Student: The target is a peptidase C51 domain-containing protein.

Target sequence: MVNAPTGPMLATTRLTCQHTTWMGDARTWPSSARSAGGWTVSSQPRVPSIIVIQPGYQGCGATGHVAVVERINGDGSVYTSNWNYEFNGKGGLYTTSYGNFNTGSGVSFIWK

Starting nanobody, numbered sequentially like the target: QVQLVESGGGLVQAGGSLRLSCAASGFTGDVWRMEWYRQAPGKEREGVALIDASGHGTRYADSVKGRFTISRDNAKNTVYLQMNSLKPEDTAVYYCNVFILSDTLTLYDYWGQGTQVTVSA

Folding the sequences together gives this model.
Amino acid sequence: MVNAPTGPMLATTRLTCQHTTWMGDARTWPSSARSAGGWTVSSQPRVPSIIVIQPGYQGCGATGHVAVVERINGDGSVYTSNWNYEFNGKGGLYTTSYGNFNTGSGVSFIWK
Amino acid sequence: QVQLVESGGGLVQAGGSLRLSCAASGFTGDVWRMEWYRQAPGKEREGVALIDASGHGTRYADSVKGRFTISRDNAKNTVYLQMNSLKPEDTAVYYCNVFILSDTLTLYDYWGQGTQVTVSA
Repeated sequence: MVNAPTGPMLATTRLTCQHTTWMGDARTWPSSARSAGGWTVSSQPRVPSIIVIQPGYQGCGATGHVAVVERINGDGSVYTSNWNYEFNGKGGLYTTSYGNFNTGSGVSFIWK
Repeated sequence: QVQLVESGGGLVQAGGSLRLSCAASGFTGDVWRMEWYRQAPGKEREGVALIDASGHGTRYADSVKGRFTISRDNAKNTVYLQMNSLKPEDTAVYYCNVFILSDTLTLYDYWGQGTQVTVSA
């Protein structure tokens, strides 16, 4: 069946950012945004935006992590929605989880 | 509606080459990532190659590295798979999988109908 997203969620990797699968690299999303045009890439958080965490930061593995910023917390961290996005040939099951990430080193935000 | 048109498959002798195309149309948003998968008879679908929106972020399955090249033409929303030095083991139905990022930050994926590649010994 068609793997239609439900609402403003993004396909993301696990919060620990460990990838052993084909799914591609979250780390490249800032470069992709710059190439596509019409997107803003910034070090400052925004709601809504996509947070991108580079490999080696906040426990992220070699592919990095992307999530949707739902809220900016009082301490300056961001509350995010995350989901495990699978290629359709492997069942395409979406699971949403929520968690906080810090801003700062290794972190970019993209929006349109 | 989103349409994916795959082409370029066929019958080829081992050692030969084919170029697959997958053209995407009928959508709003940006084509964020394009991927090729293949499925041989009796086997699970496996990833072959992917390319990100920049056109420079590419990955390949180990079995095709050095023989296959993925590329994209953003003006045409088309992804290509150049397949060189083909082997009988490359025989499969090849599928494109296109990821579109909407203005509302929703990522959608779509699958093509598949194109047959047959490599004879």

Tutor: All structures and binding changes here are computed, not measured in a laboratory.

Student: The first design changes the binder's aspartate 30 to leucine in CDR1 and aspartate 52 to glycine in CDR2. Asp30 has a hydrogen bond to target Trp39 and a salt bridge to target Lys112, while Asp52 grazes target Ser32. Is this bad news for binding?

Tutor: Yes, the prediction is bad news, so the starting sequence remains the working design. The variant cannot be placed reliably on the target. Leucine cannot form the salt bridge and glycine may loosen CDR2, so either could be responsible.

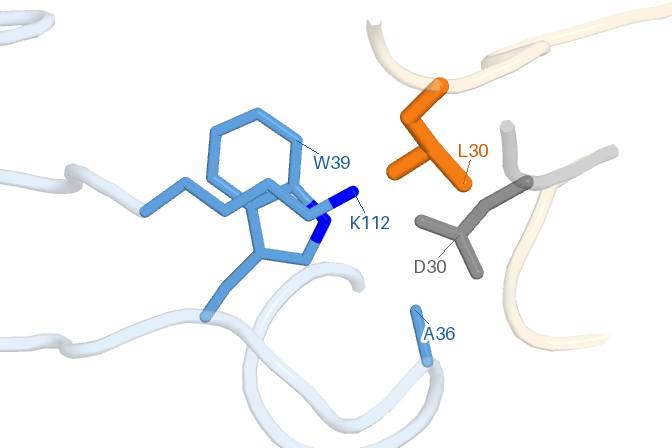
Aspartate 30 to leucine near target Trp39 and Lys112, with the old side chain gray, the new one orange and the target's residues blue. Dashes in these pictures mark polar contacts in a single prediction; some don't hold up in repeat predictions, and the text doesn't count them.

Student: In CDR3, Leu105 rests against target Trp39, Pro48, Ser49 and Ile50, and Thr106 has no consistent partner. True or false: leucine 105 to isoleucine with threonine 106 to histidine makes a weaker binder.

Tutor: True, it is predicted to be weaker, and its contacts are uncertain. Isoleucine branches closer to the backbone and may fit that patch less well, though the histidine could also matter.

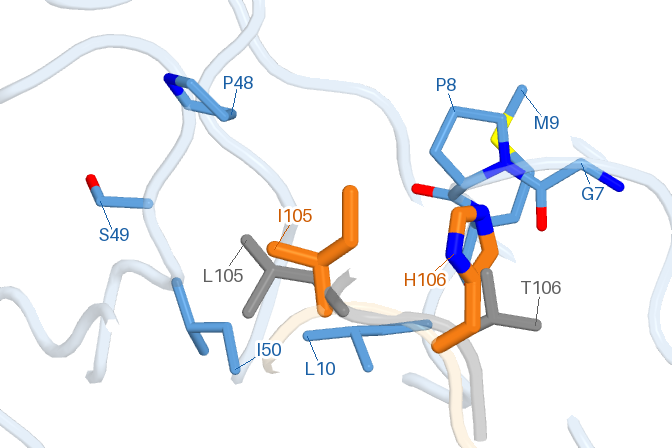
Leucine 105 to isoleucine and threonine 106 to histidine, overlaid on the earlier pose near target Met9, Pro48 and Ile50.

Student: What is the expected outcome of leucine 105 to glutamate, at that same patch, plus tyrosine 108 to threonine, at a CDR3 position without steady contact?

Tutor: Probably diminished binding. No dependable arrangement emerges, but burying a charge against a largely nonpolar surface is usually costly. Losing the tyrosine may contribute too.

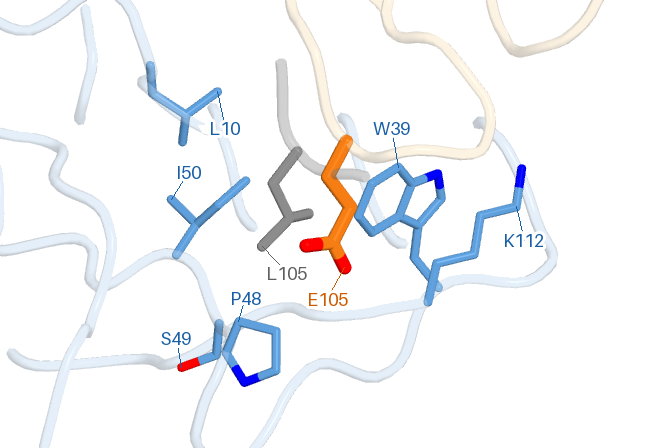
Leucine 105 to glutamate, overlaid on the earlier pose near target Trp39, Pro48 and Ile50.

Student: The binder's framework Val48 brushes target Trp22, and Asn97 in CDR3 has no regular contact. Is the effect of valine 48 to methionine with asparagine 97 to leucine positive, negative or null?

Tutor: Negative for predicted affinity, with no trustworthy placement. The sparse contacts of the old residues don't explain this result.

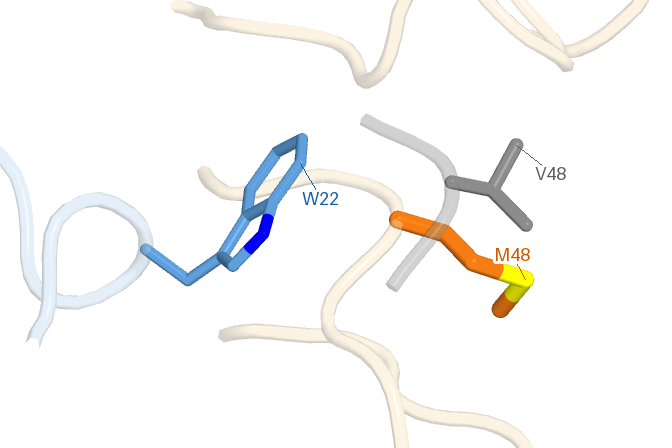
Valine 48 to methionine beside target Trp22.

Student: Binder Ala53 in CDR2 touches target Ser32, Phe99 in CDR3 meets target Phe87, and Leu105 sits on its patch. Does changing alanine 53 to isoleucine, phenylalanine 99 to isoleucine and leucine 105 to methionine weaken or strengthen binding?

Tutor: It strengthens predicted binding, and this becomes the working design. The binder shifts, so Ile53 spans target Ser32, Ala36 and Trp39, Ile99 meets target Trp29, and Met105 lies against target Trp39, Pro48, Ser49 and Trp111. Binder Asp30, Asp52 and Ser54 also gain packing. Better nonpolar coverage of the target's helix and tryptophans is a plausible reason, but no single mutation can take the credit.

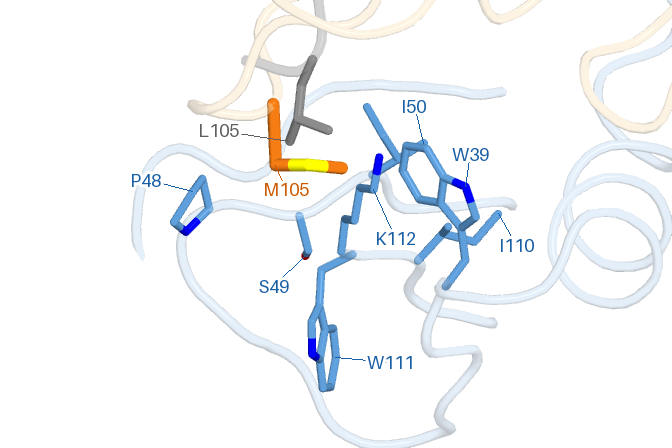
Leucine 105 to methionine among target Trp39, Pro48, Ser49 and Trp111.

Student: Ile99 and Met105 now hold those contacts, and binder Thr104 skims target Pro48. Are isoleucine 99 to proline, threonine 104 to leucine and methionine 105 to phenylalanine bad news?

Tutor: Yes, very bad news for predicted binding, and the new contacts cannot be read with confidence. Proline may distort CDR3, and a rigid ring may not fit where flexible methionine does.

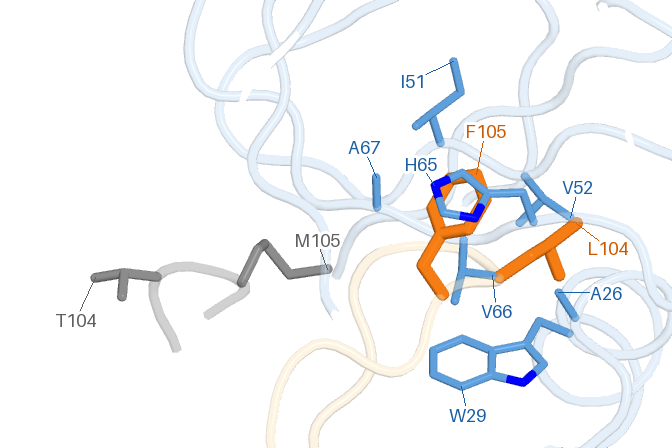
Methionine 105 to phenylalanine and threonine 104 to leucine, overlaid on the earlier pose with target Trp29, His65 and Val66.

Student: Ile53 covers target Ser32, Ala36 and Trp39, Met105 occupies its patch, and Asp109 in CDR3 lacks a steady partner. True or false: isoleucine 53 to alanine, methionine 105 to leucine and aspartate 109 to glycine make a weaker binder.

Tutor: True, much weaker in the prediction, with no settled pose. Undoing two earlier mutations probably gives up useful packing, though the glycine clouds that comparison.

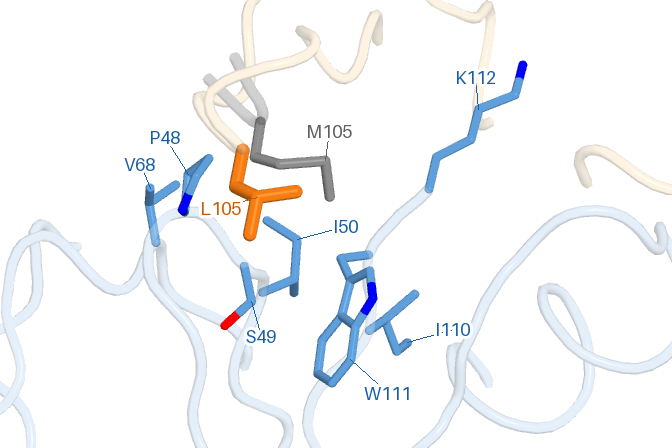
Methionine 105 to leucine, overlaid on the earlier pose near target Pro48, Ile50 and Trp111.

Student: What should we expect from glycine 47 to leucine with methionine 105 to tyrosine? Framework Gly47 just reaches target Trp22, and Met105 contacts target Trp39, Pro48, Ser49 and Trp111.

Tutor: Probably greatly diminished binding. The placement is unreliable, but both mutations add bulk. Tyrosine, like phenylalanine, may be too broad for position 105, although neither is tested alone.

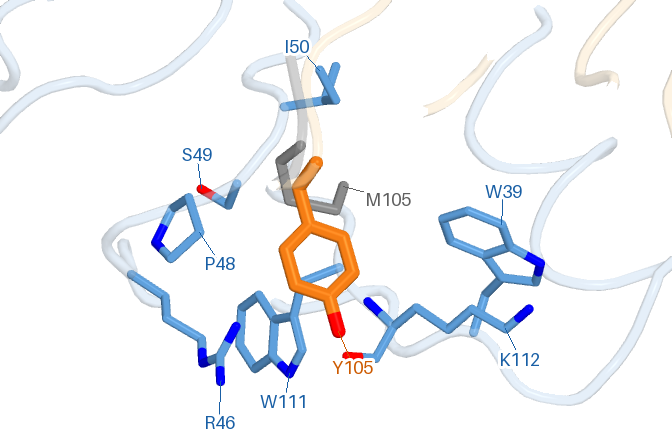
Methionine 105 to tyrosine, overlaid on the earlier pose near target Trp39, Pro48 and Trp111.

Student: In CDR2, Asp52 now hydrogen-bonds to target Ser32, and Ser54 lies against target Ser35 and Ala36. Is aspartate 52 to tyrosine with serine 54 to leucine positive, negative or null for affinity?

Tutor: Strongly negative, as computed, leaving no credible contacts. These small polar residues sit close to the target's helix, so larger ones may crowd it and sacrifice the hydrogen bond.

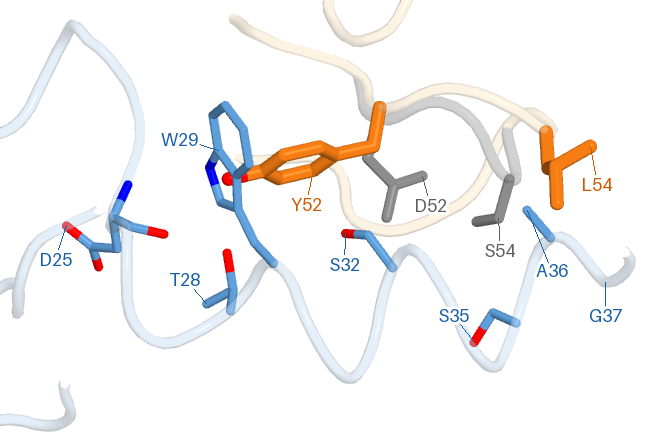
Serine 54 to leucine and aspartate 52 to tyrosine, overlaid on the earlier pose near target Ser32, Ser35 and Ala36.

Student: Leu50 in CDR2 leans on target Trp22, and Asp52 bonds to target Ser32. Does leucine 50 to methionine with aspartate 52 to glutamate weaken or strengthen binding?

Tutor: It weakens modelled binding. Yet Glu52 keeps the hydrogen bond, Met50 touches target Trp22 and Met23, and binder Arg59 gains a hydrogen bond to the backbone of target Met23. The pose shifts, but these contacts don't account for the decline.

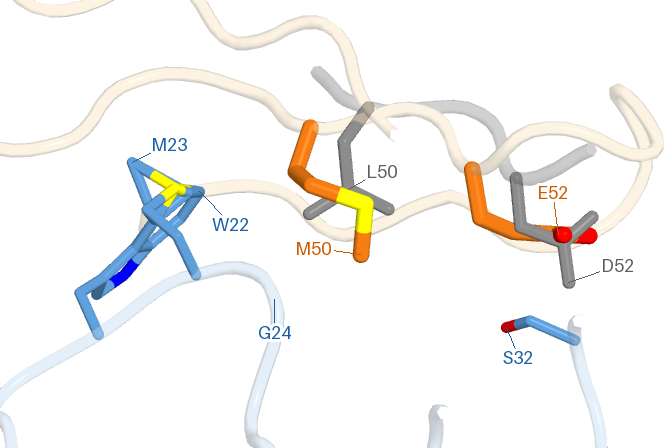
Leucine 50 to methionine and aspartate 52 to glutamate with target Trp22, Met23 and Ser32.

Student: Is aspartate 30 to glutamate with aspartate 52 to glutamate bad news? Asp30 touches target Trp39 and pairs with target Lys112, while Asp52 has its bond to target Ser32.

Tutor: Yes, predicted binding falls. Glu30 keeps both partners, while Glu52 redirects its hydrogen bond to target Thr28. In the shifted pose, binder Arg33 gains a bond to the backbone of target Asp25, but binder Arg59 approaches the like charge of target Arg27. Both Glu52 designs lose ground, suggesting that the extra length nudges the binder unfavorably.

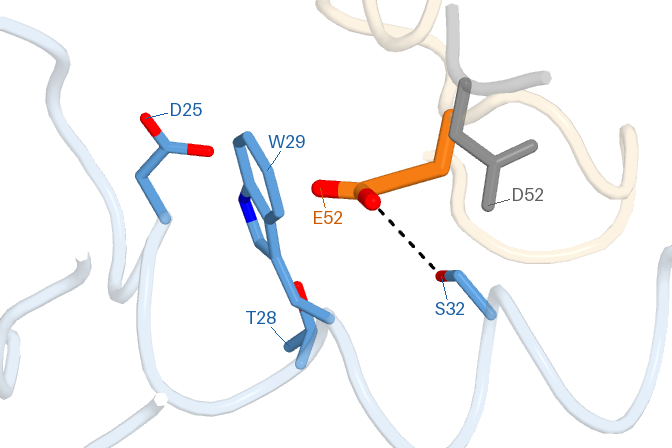
Aspartate 52 to glutamate near target Thr28 and Ser32.

Student: True or false: aspartate 52 to serine, leucine 101 to isoleucine and threonine 104 to isoleucine make a weaker binder. Asp52 engages target Ser32, Leu101 in CDR3 rests on target Trp39 and Ile50, and Thr104 grazes target Pro48.

Tutor: True, it is predicted to be far weaker, and its position is unresolved. Serine may be too short to preserve the hydrogen bond, or the isoleucines may reshape CDR3.

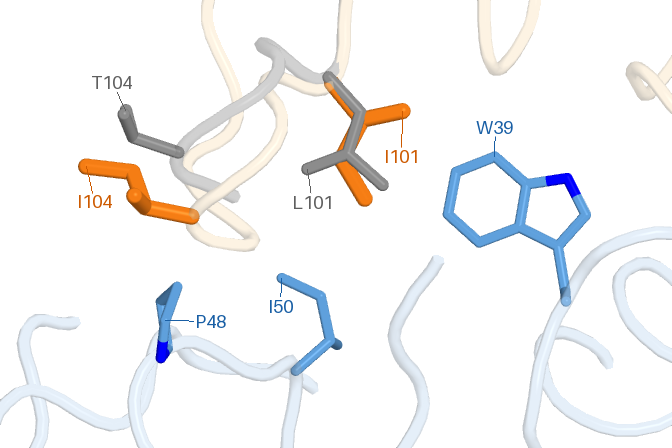
Threonine 104 to isoleucine and leucine 101 to isoleucine, overlaid on the earlier pose near target Trp39, Pro48 and Ile50.

Student: What is the expected outcome of aspartate 103 to proline with methionine 105 to proline? Binder Asp103 has no lasting contact, while Met105 fills the patch by target Trp39 and Trp111.

Tutor: Probably a large loss of binding, with no convincing pose. Two prolines restrict the CDR3 backbone, and the long methionine side chain is gone. Either could spoil the fit.

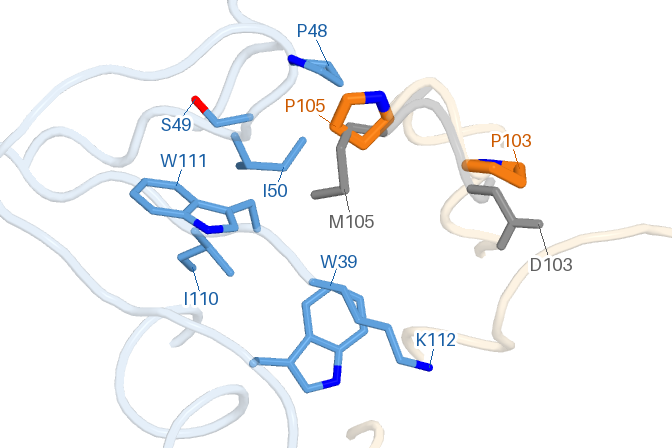
Methionine 105 to proline and aspartate 103 to proline, overlaid on the earlier pose near target Trp39, Pro48 and Trp111.

Student: Framework Ala49 lightly touches target Trp22, and Leu101 contacts target Trp39 and Ile50. Is alanine 49 to leucine with leucine 101 to isoleucine positive, negative or null?

Tutor: Positive for predicted affinity, so both enter the working design. Leu49 only brushes target Met23, and Ile101 retains just target Trp39. As the pose adjusts, binder Arg59 gains packing against target Met23 and Ile53 loses target Ser32. The contacts offer no clear explanation, but Ile101 is evidently acceptable here, despite appearing in an earlier losing design.

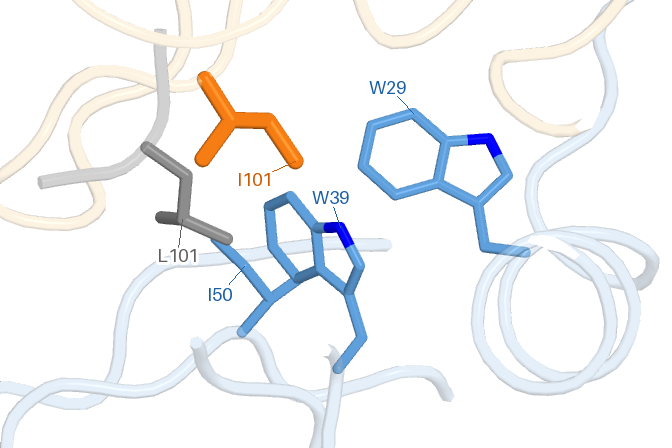
Leucine 101 to isoleucine near target Trp29, Trp39 and Ile50.

Student: Does combining aspartate 52 to threonine, threonine 104 to leucine and methionine 105 to proline weaken or strengthen binding? Asp52 bonds to target Ser32, Thr104 skims target Pro48, and the patch under Met105 now includes target Ile50.

Tutor: It sharply weakens predicted binding, and no clear arrangement emerges. The design probably disturbs both the CDR2 hydrogen bond and the CDR3 packing.

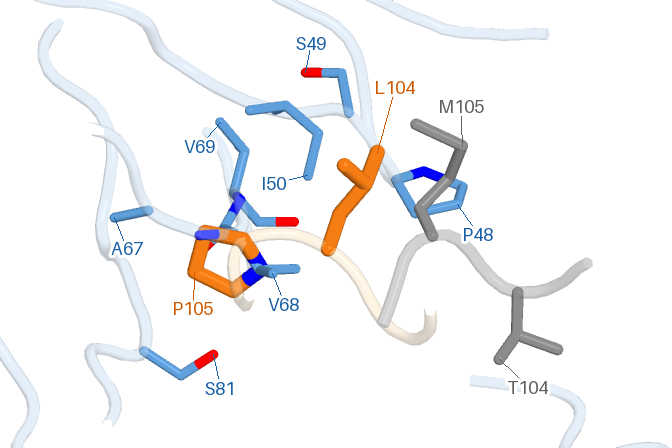
Methionine 105 to proline and threonine 104 to leucine, overlaid on the earlier pose near target Pro48, Ile50 and Val68.

Student: Binder Thr106 still has no steady partner, while Asp109 now lies against target Thr12. Is threonine 106 to glycine with aspartate 109 to serine bad news?

Tutor: No, the prediction is good news, and this becomes the working design. The pose shifts, Gly106 grazes target Val68, Ser109 has no stable contact, and binder Arg33 loses its packing against target Gly24. That doesn't explain the gain, though glycine might let the loop turn more easily beside Met105.

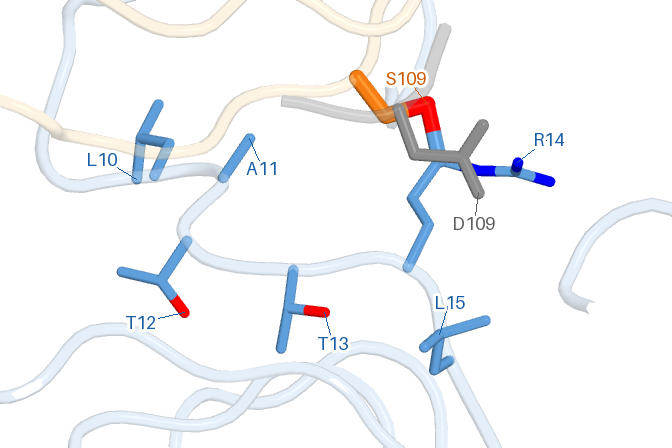
Aspartate 109 to serine near target Thr12, Thr13 and Arg14.

Student: Leu49 brushes target Trp22 and Met23, and Ile101 sits on target Trp39. True or false: leucine 49 to alanine with isoleucine 101 to leucine makes a weaker binder.

Tutor: True, modelled binding is weaker, so Leu49 and Ile101 stay. Leu101 regains target Ile50, but the binder moves and its Leu107 loses that same residue. The retained pair may help by influencing how the whole binder sits.

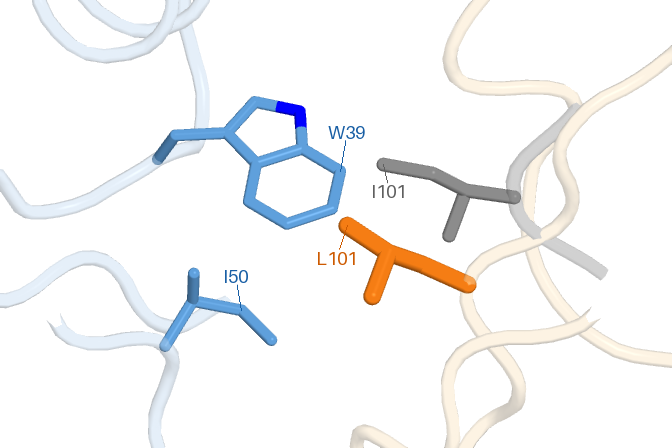
Isoleucine 101 to leucine beside target Trp39 and Ile50.

Student: What is the expected outcome of aspartate 30 to lysine with isoleucine 101 to glutamate? Both old residues touch target Trp39, and Asp30 forms the salt bridge with target Lys112.

Tutor: Probably much poorer binding. The new contacts are uncertain, but lysine would face a like charge, and glutamate would put a charge on a nonpolar surface.

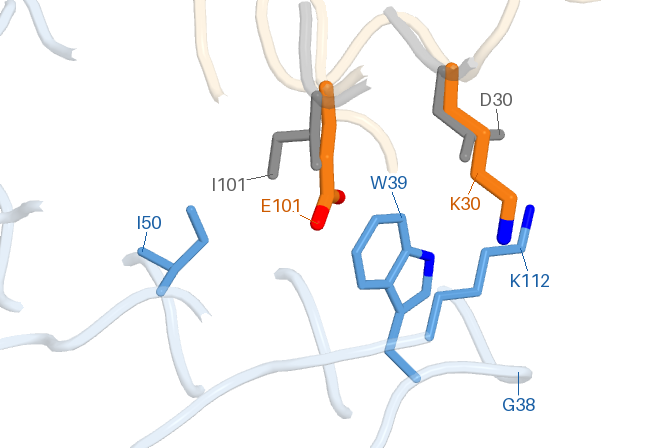
Aspartate 30 to lysine and isoleucine 101 to glutamate, overlaid on the earlier pose near target Trp39, Ile50 and Lys112.

Student: Which design comes out best overall?

Tutor: The working design, carrying Leu49, Ile53, Ile99, Ile101, Met105, Gly106 and Ser109. Its predicted binding is far better than at the start, and its interface is modelled with confidence.

Final sequence: QVQLVESGGGLVQAGGSLRLSCAASGFTGDVWRMEWYRQAPGKEREGVLLIDISGHGTRYADSVKGRFTISRDNAKNTVYLQMNSLKPEDTAVYYCNVIIISDTMGLYSYWGQGTQVTVSA

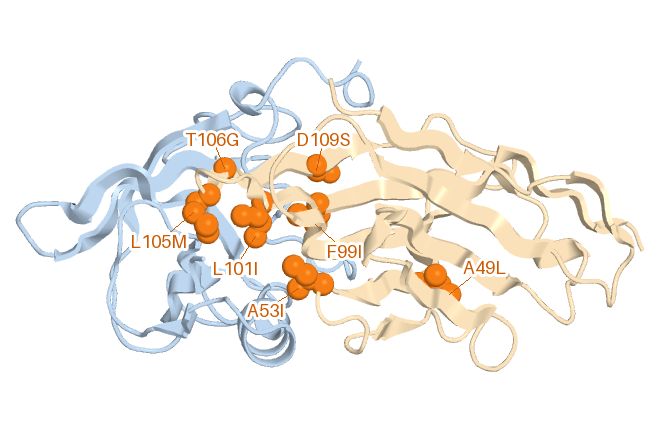
The final complex, with the target pale blue, the binder pale orange and side chains that differ from the start as orange spheres.

Student: So what does this target want from a binder?

Tutor: The predictions favor nonpolar coverage of its tryptophans. Binder Trp32, Ile53, Ile101 and Met105 gather around target Trp39, binder Trp32, Ile99 and Leu107 cover target Trp29, and binder Leu50 meets target Trp22. Flexible methionine appears well suited to position 105, where it also reaches target Pro48, Ser49, Ile50 and Trp111.

Around that core, they favor matched polar partners: binder Asp30 with target Lys112, binder Arg59 with target Asp25, and the binder's short Asp52 and Ser54 against the target's helix. Leu49, Gly106 and Ser109 belong to favored combinations despite making little contact.

Since the mutations come in groups, the cautions are inferences. The predictions favor keeping the negative charge at binder position 30, and avoiding longer or bulkier residues at 52 and 54, charges at 101 and 105, aromatic rings at 105, and prolines in CDR3.